Designing a nanobody against a hemerythrin-like protein

The target is a hemerythrin-like domain-containing protein from Gammaproteobacteria: MIPLDTLKQQHQEIDELINVLSLLIPDEKARKSHIVEGLLKDLAKKVGDHLALEDDTLYKELLVHPDPELQRTARNFLSGSHELRRLFTDYVQHACKPNSKSKECEAFVKESQDLFEMLEKRIKFEESKFYPLAEKA

The starting nanobody, numbered sequentially along its chain, is: QVQLQESGGGLVQAGGSLRLSCAASGYTYKNYAMGWYRQAPGKEREFVAAIGKTQLTVYADSVKGRFTISRDNAKNTVYLQMNSLKPEDTAVYYCAAFKNIFGQVDYWGQGTQVTVSS

Backbone model:
């Protein structure tokens, strides 16, 4: 039983947070604010909860899919889910804070861009490939 | 090729309200996160509020609880309802549109003046 409506809703919520954070993080004044700090905590929680739900539902079903290429790709995504959760935990710990100095925040902007692009690529692949397969099953 | 046109600014007494509108024309508006910024004389432009493509709204601490951002995708319009206005809210208010991850603001409006008298 794969909760596709819930998974798609979680994707929308994550995408909206990434969009707004992508507007604010490059702004030097905004990224030092408690606004960005709060949004980052929200994002980390939503990503963690989403990945956990996918691992427990979607990826359990895909691991037994008749197509061995899909099984292998699903196995790679399940393995990557653990790594992505670790990366987000580390990322939030190293986030630019209201009292951080400007040069500490430069690395944070680069890290944010890389991590958000990685997450967006995963979301796009899931919605284009895995979610449609789950609807048919 | 998106063009943003702000309206609704003006002169209002402290404690009063105004509603700003930002009408978008051109390419697909619904794919943009939208924001409001303001610039007071002699100060740098500062963030006021942002709204994602659907539900997410974010406010600067100085306006939270007093300002409400909303969007009507059918009309390609973003609104900023400003209540309990204070003299320090006096500024030129700019609409902004942004769709790419870590792109700069893609489009700015021309601005609308808000003046709050005591």

Every structure here, and every rise, fall or lack of change in binding, is a computed estimate rather than a measurement.

1. The first trial mutates the binder with G52→R and V58→T in CDR2 and F102→R in CDR3. G52 grazes target V20, V58 rests against target V20, I35 and L39, and F102 lies across a target patch including I25, P26 and F116. Where is this variant predicted to stand relative to the starting design? Far behind. No reliable binding arrangement emerges. Polar groups on hydrophobic surfaces may be costly, but the mutations cannot be judged separately.

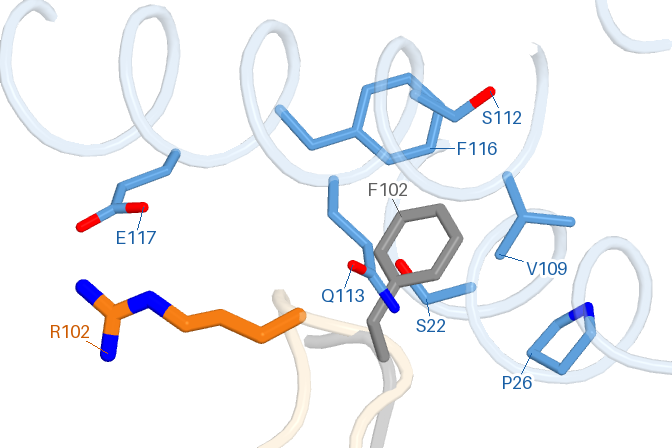
F102→R is shown near target S22, P26, Q113 and F116, with the old side chain gray, the new one orange and target residues blue. The close-ups each come from a single predicted structure, whose polar contacts are dashed; the discussion ignores those that don't recur across predictions.

2. Y59→F alters a CDR2 residue that only brushes target I35. Is it likely to make the binder stickier? No, binding is predicted to be about unchanged. Phenylalanine makes the same faint contact, suggesting that the hydroxyl contributes little. The starting design remains the running best.

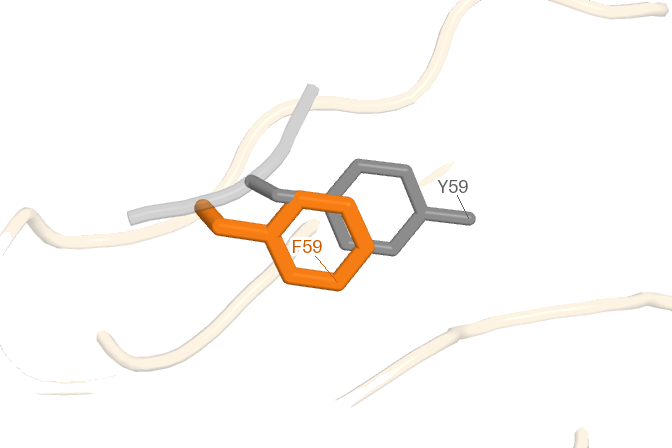
Y59→F is shown, with no target residue near enough to draw.

3. This trial combines A33→H in CDR1 with L56→T and V58→T in CDR2. A33 skims target N19. L56 nestles against target E16, L17 and V20, its backbone hydrogen-bonding to E16, while V58 covers the neighboring hydrophobic patch. Should this count as a predicted gain in binding? No, it is a large loss, and the model finds no convincing placement. Threonines may cover this greasy surface poorly, though the histidine could also be responsible.

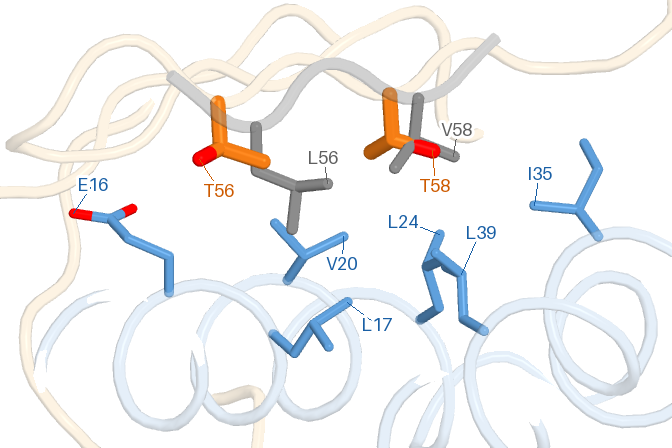
L56→T and V58→T are shown with target E16, L17, V20, L24, I35 and L39.

4. G52→V adds a side chain in CDR2, where glycine just reaches target V20. How does its predicted binding compare with the running best? It falls behind. Valine meets target E16, but binder Q55 and L56 lose their backbone hydrogen bonds to that glutamate, and L56 leaves target V20. Glycine probably lets the loop sit close to the helix.

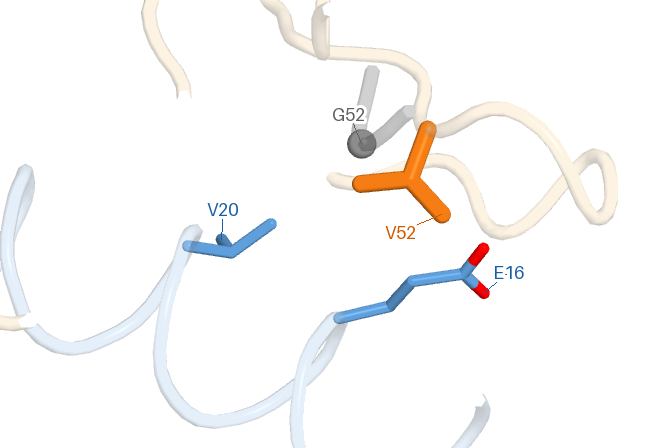
G52→V is shown with target E16 and V20.

5. I101→R replaces a CDR3 isoleucine lying against target I18 and E120. Is the binder likely to become stickier? Yes, it is predicted to, and this becomes the running best. The arginine itself only grazes target S22, but binder N100 gains hydrogen bonds to target D15 and the N19 backbone. The benefit may come from the loop resettling, or from positive charge near an acidic surface.

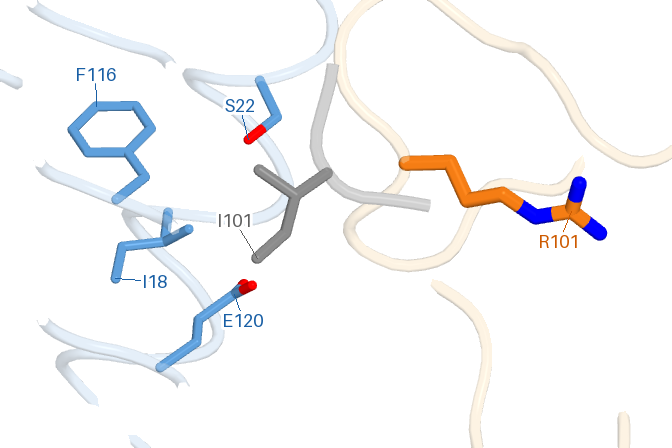
I101→R is shown with target I18, S22, F116 and E120.

6. Next come A33→P in CDR1, Y59→R in CDR2 and K99→R in CDR3. A33 and K99 lightly touch target N19, and Y59 target I35. Is this a gain-of-binding variant in the model? No, it loses binding. Proline presses against target N19 and L23, R59 stays peripheral, and R99 has no lasting contact. Binder N100 loses its recently gained hydrogen bonds, which may explain the decline, though no single mutation can be blamed.

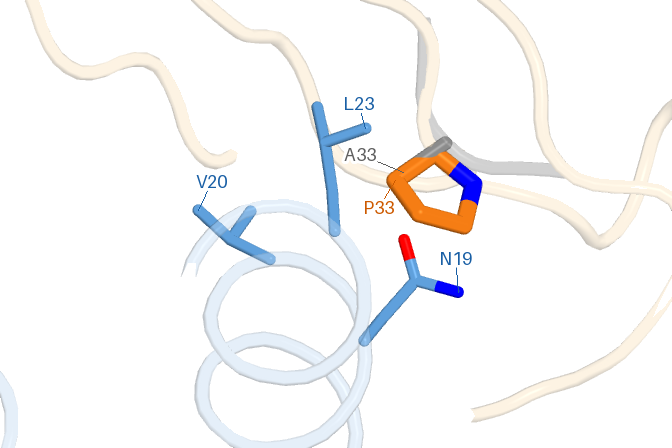
A33→P is shown with target N19, V20 and L23, the old binder overlaid on the new pose.

7. N100→Y changes a CDR3 asparagine that hydrogen-bonds to target D15, N19 and E120. Where does the prediction place it against the running best? Behind. Tyrosine lies against all of these and target I18, and still bonds to D15, but the bonds to N19 and E120 disappear. Extra surface contact apparently does not repay that loss.

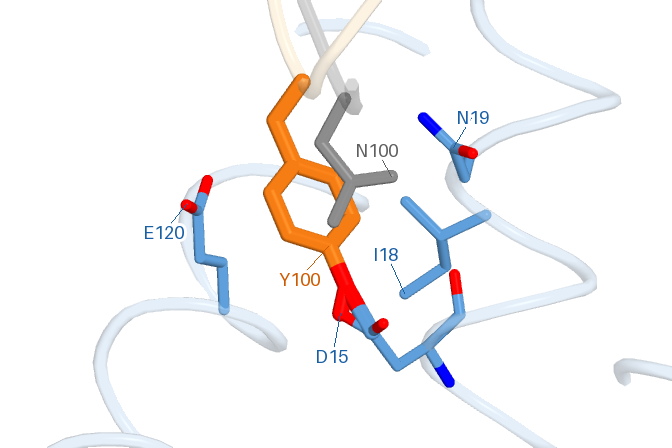
N100→Y is shown with target D15, I18, N19 and E120.

8. F102→Y adds a hydroxyl to the CDR3 ring lying against target S22, I25, P26, V109, S112, Q113 and F116. Is a stickier binder likely? No, it is predicted to be less sticky. Tyrosine merely skims target S22, Q113 and E117, and binder N100 loses bonds to the target's N19 backbone and E120. The hydroxyl may be hard to bury here, displacing the loop.

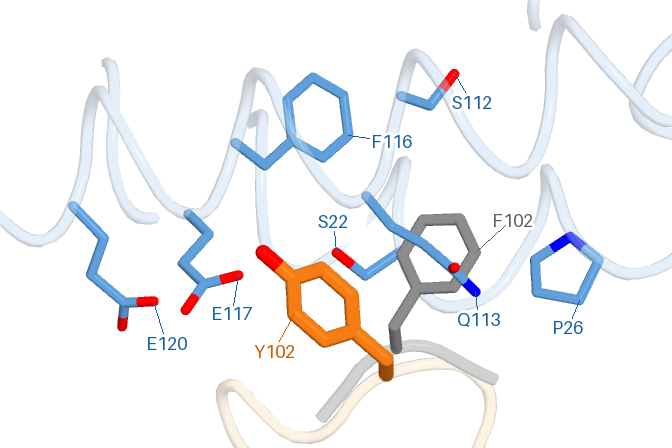
F102→Y is shown with target S22, P26, Q113, F116 and E117.

9. N100→W returns to the asparagine bonded to target D15, N19 and E120. Should it be considered a predicted gain? No, it loses heavily. Tryptophan holds no consistent contact, and a new salt bridge from binder E44 to target K29 does not compensate. As with tyrosine, a rigid ring seems a poor replacement for asparagine's polar network.

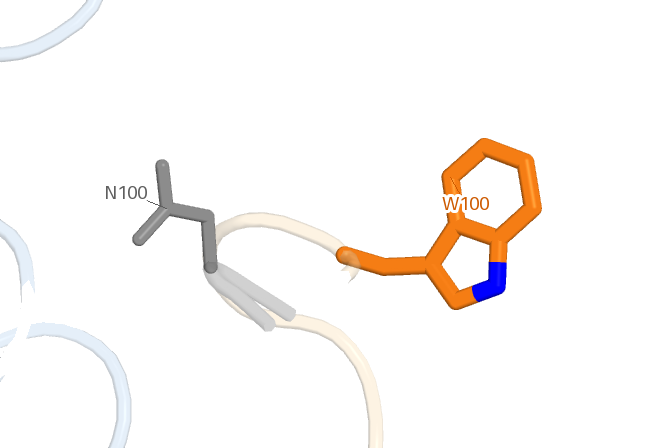
N100→W is shown with the old binder overlaid on the new pose and no target residue near enough to draw.

10. T54→L replaces a CDR2 threonine that hydrogen-bonds to target E16 through both side chain and backbone. Where does it stand in predicted binding? Ahead, so it becomes the running best. Leucine keeps the backbone bond and leans on target Q12 and E16, while binder V58 gains contact with target I35. Polar residues have nonpolar stems, and covering these plausibly outweighs losing the hydroxyl's bond and that between binder N100 and target E120.

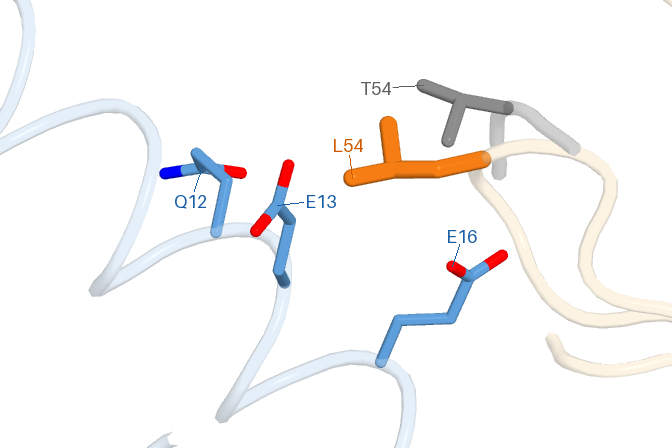
T54→L is shown with target Q12, E13 and E16.

11. This trial makes F98→V, K99→N and D106→I in CDR3. F98 sits against target S22 and L23, its backbone bonding to target N19; K99 grazes N19, and D106 has no stable contact. Are they likely to make the binder stickier? Yes, the model favors them, and all are carried forward. The binder shifts: V98 meets target N19, S22 and L23, I106 also reaches L23, and N99 remains marginal. Framework Y37 bonds to the target's L23 backbone, though binder N100 releases target D15. Better enclosure of L23 may explain the gain, which belongs to the combination.

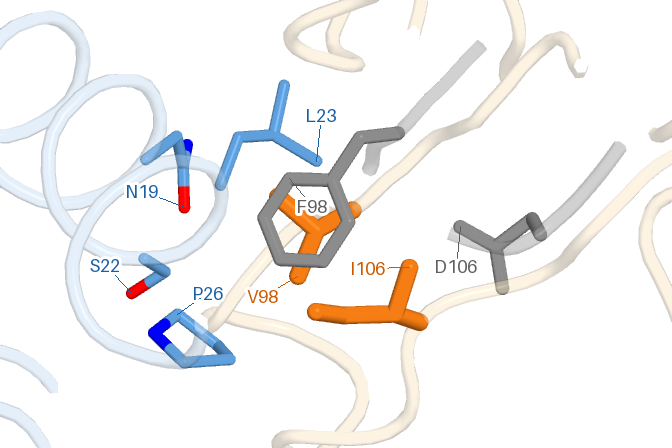
F98→V and D106→I are shown with target N19, S22, L23 and P26.

12. G35→P changes a CDR1 glycine just within reach of target L23. Is this a computed gain in binding? No, it is a loss. Proline contacts L23, and the binder shifts so that its F102 meets target S22, I25 and P26. However, binder Y37 loses target L23 and D27, and binder V98 loses target N19. Proline probably disturbs the fit around L23.

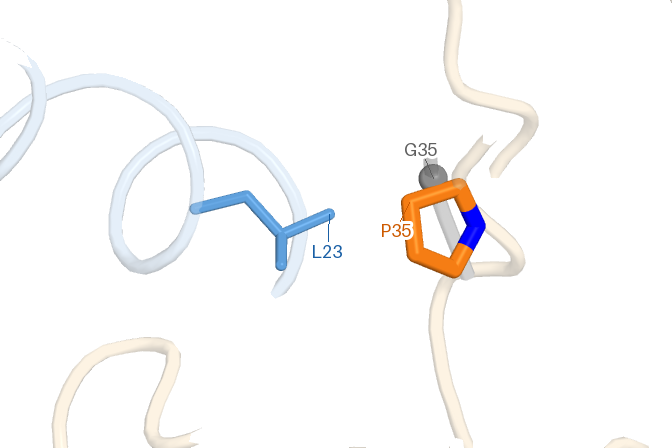
G35→P is shown with target L23.

13. Here M34→V in CDR1 joins K53→T in CDR2 and N100→R in CDR3. M34 brushes target L23, and K53 bonds to target Q12 and forms a salt bridge with target D15. N100 now bonds to target N19 and S22 and touches target I18 and E120. Where does this variant stand in the prediction? About level, so the running best stays. V34 remains marginal, and T53 trades lysine's contacts for a backbone bond to target E16. R100 retains bonds to target N19 and S22 and reaches target F116 and the Q113 backbone. Gains and losses may cancel.

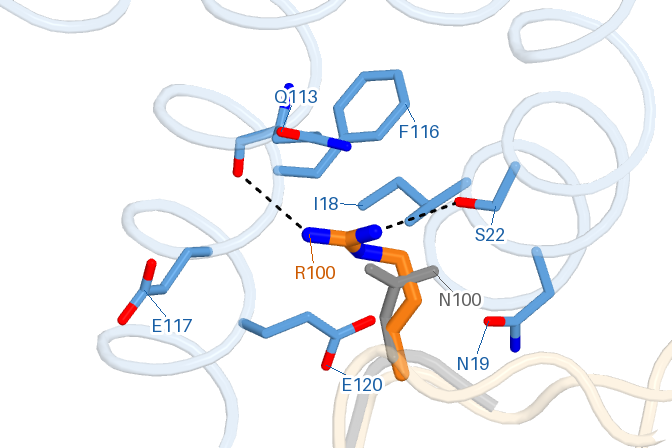
N100→R is shown with target I18, N19, S22, Q113 and F116.

14. N100→R now comes alone, replacing the same asparagine at target N19 and S22. Is it likely to be stickier? No, predicted binding is about unchanged, and it is not kept. Arginine makes the same contacts as before, while binder R101 and Q104 lose bonds to target K124 and Q113, respectively. A flexible polar chain seems tolerable here, although the aromatics were tested in an earlier design. Comparison with trial 13 suggests that M34→V and K53→T together matter little.

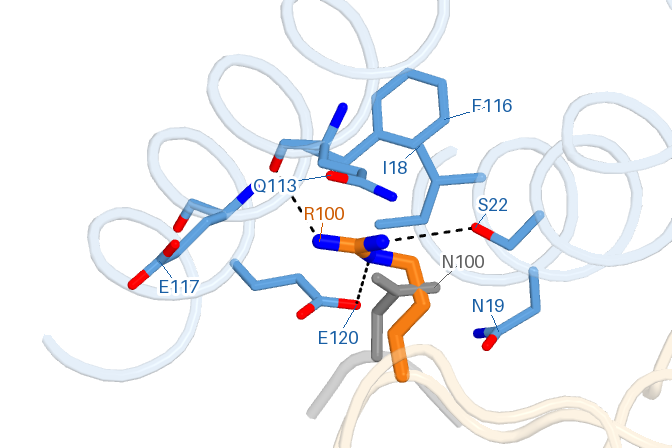
N100→R is shown with target I18, N19, S22, Q113, F116 and E120.

15. G52→L, K53→E and L56→V all alter CDR2. G52 skims target E16 and V20, K53 engages target Q12 and D15, and L56 covers target E16, V20 and L39. Should this be considered a predicted gain? No, it loses a great deal. L52 reaches target V20, but E53 sits near the like-charged target E16, V56 loses steady contact, and binder L54 loses its hold on the helix. Crowding, repulsion and a shorter side chain could each contribute.

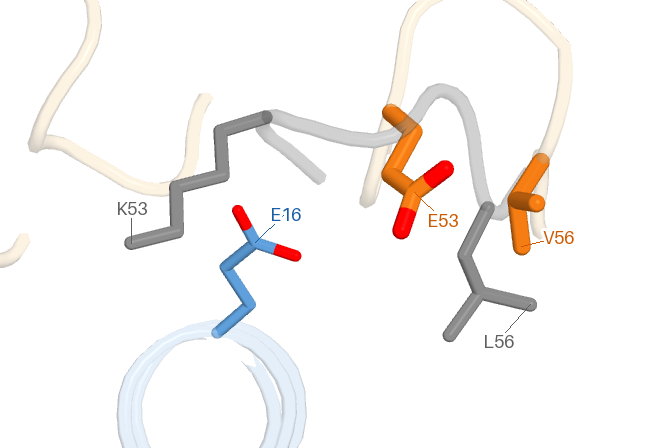
K53→E and L56→V are shown with target E16, the old binder overlaid on the new pose.

The overall best comes from trial 11 and carries T54→L, F98→V, K99→N, I101→R and D106→I. It is predicted to bind far better than the start, with a confidently modelled interface: QVQLQESGGGLVQAGGSLRLSCAASGYTYKNYAMGWYRQAPGKEREFVAAIGKLQLTVYADSVKGRFTISRDNAKNTVYLQMNSLKPEDTAVYYCAAVNNRFGQVIYWGQGTQVTVSS

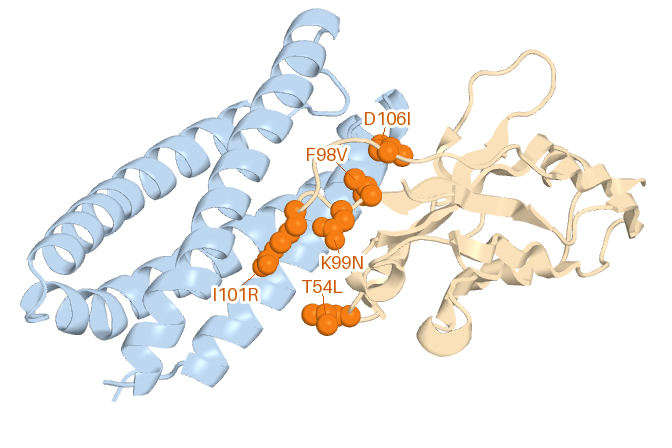
The final complex shows the target in pale blue, the binder in pale orange and the changed side chains as orange spheres.

For this target, the predictions favor a CDR2 held close to the helix, with glycine at binder position 52, leucine at 54, and backbone bonds from 54 to 56 to target E16. Hydrophobic L56 and V58 in the binder cover the patch around target V20 and L39, though their replacements were only tested in combinations. Binder V98 and I106 flank target L23, supported by framework Y37, with F47 against target L24 and E46 paired with target K29.

At the acidic surface, the predictions favor arginine at binder position 101, which in the final model forms salt bridges with target D15, E120 and E127. Position 100 suits asparagine or arginine, bonding to target N19 and S22, while 53 appears to accept lysine or threonine. The models argue against added bulk at binder position 52, aromatics at 100, proline at 35, tyrosine at 102 and, less certainly, negative charge at 53.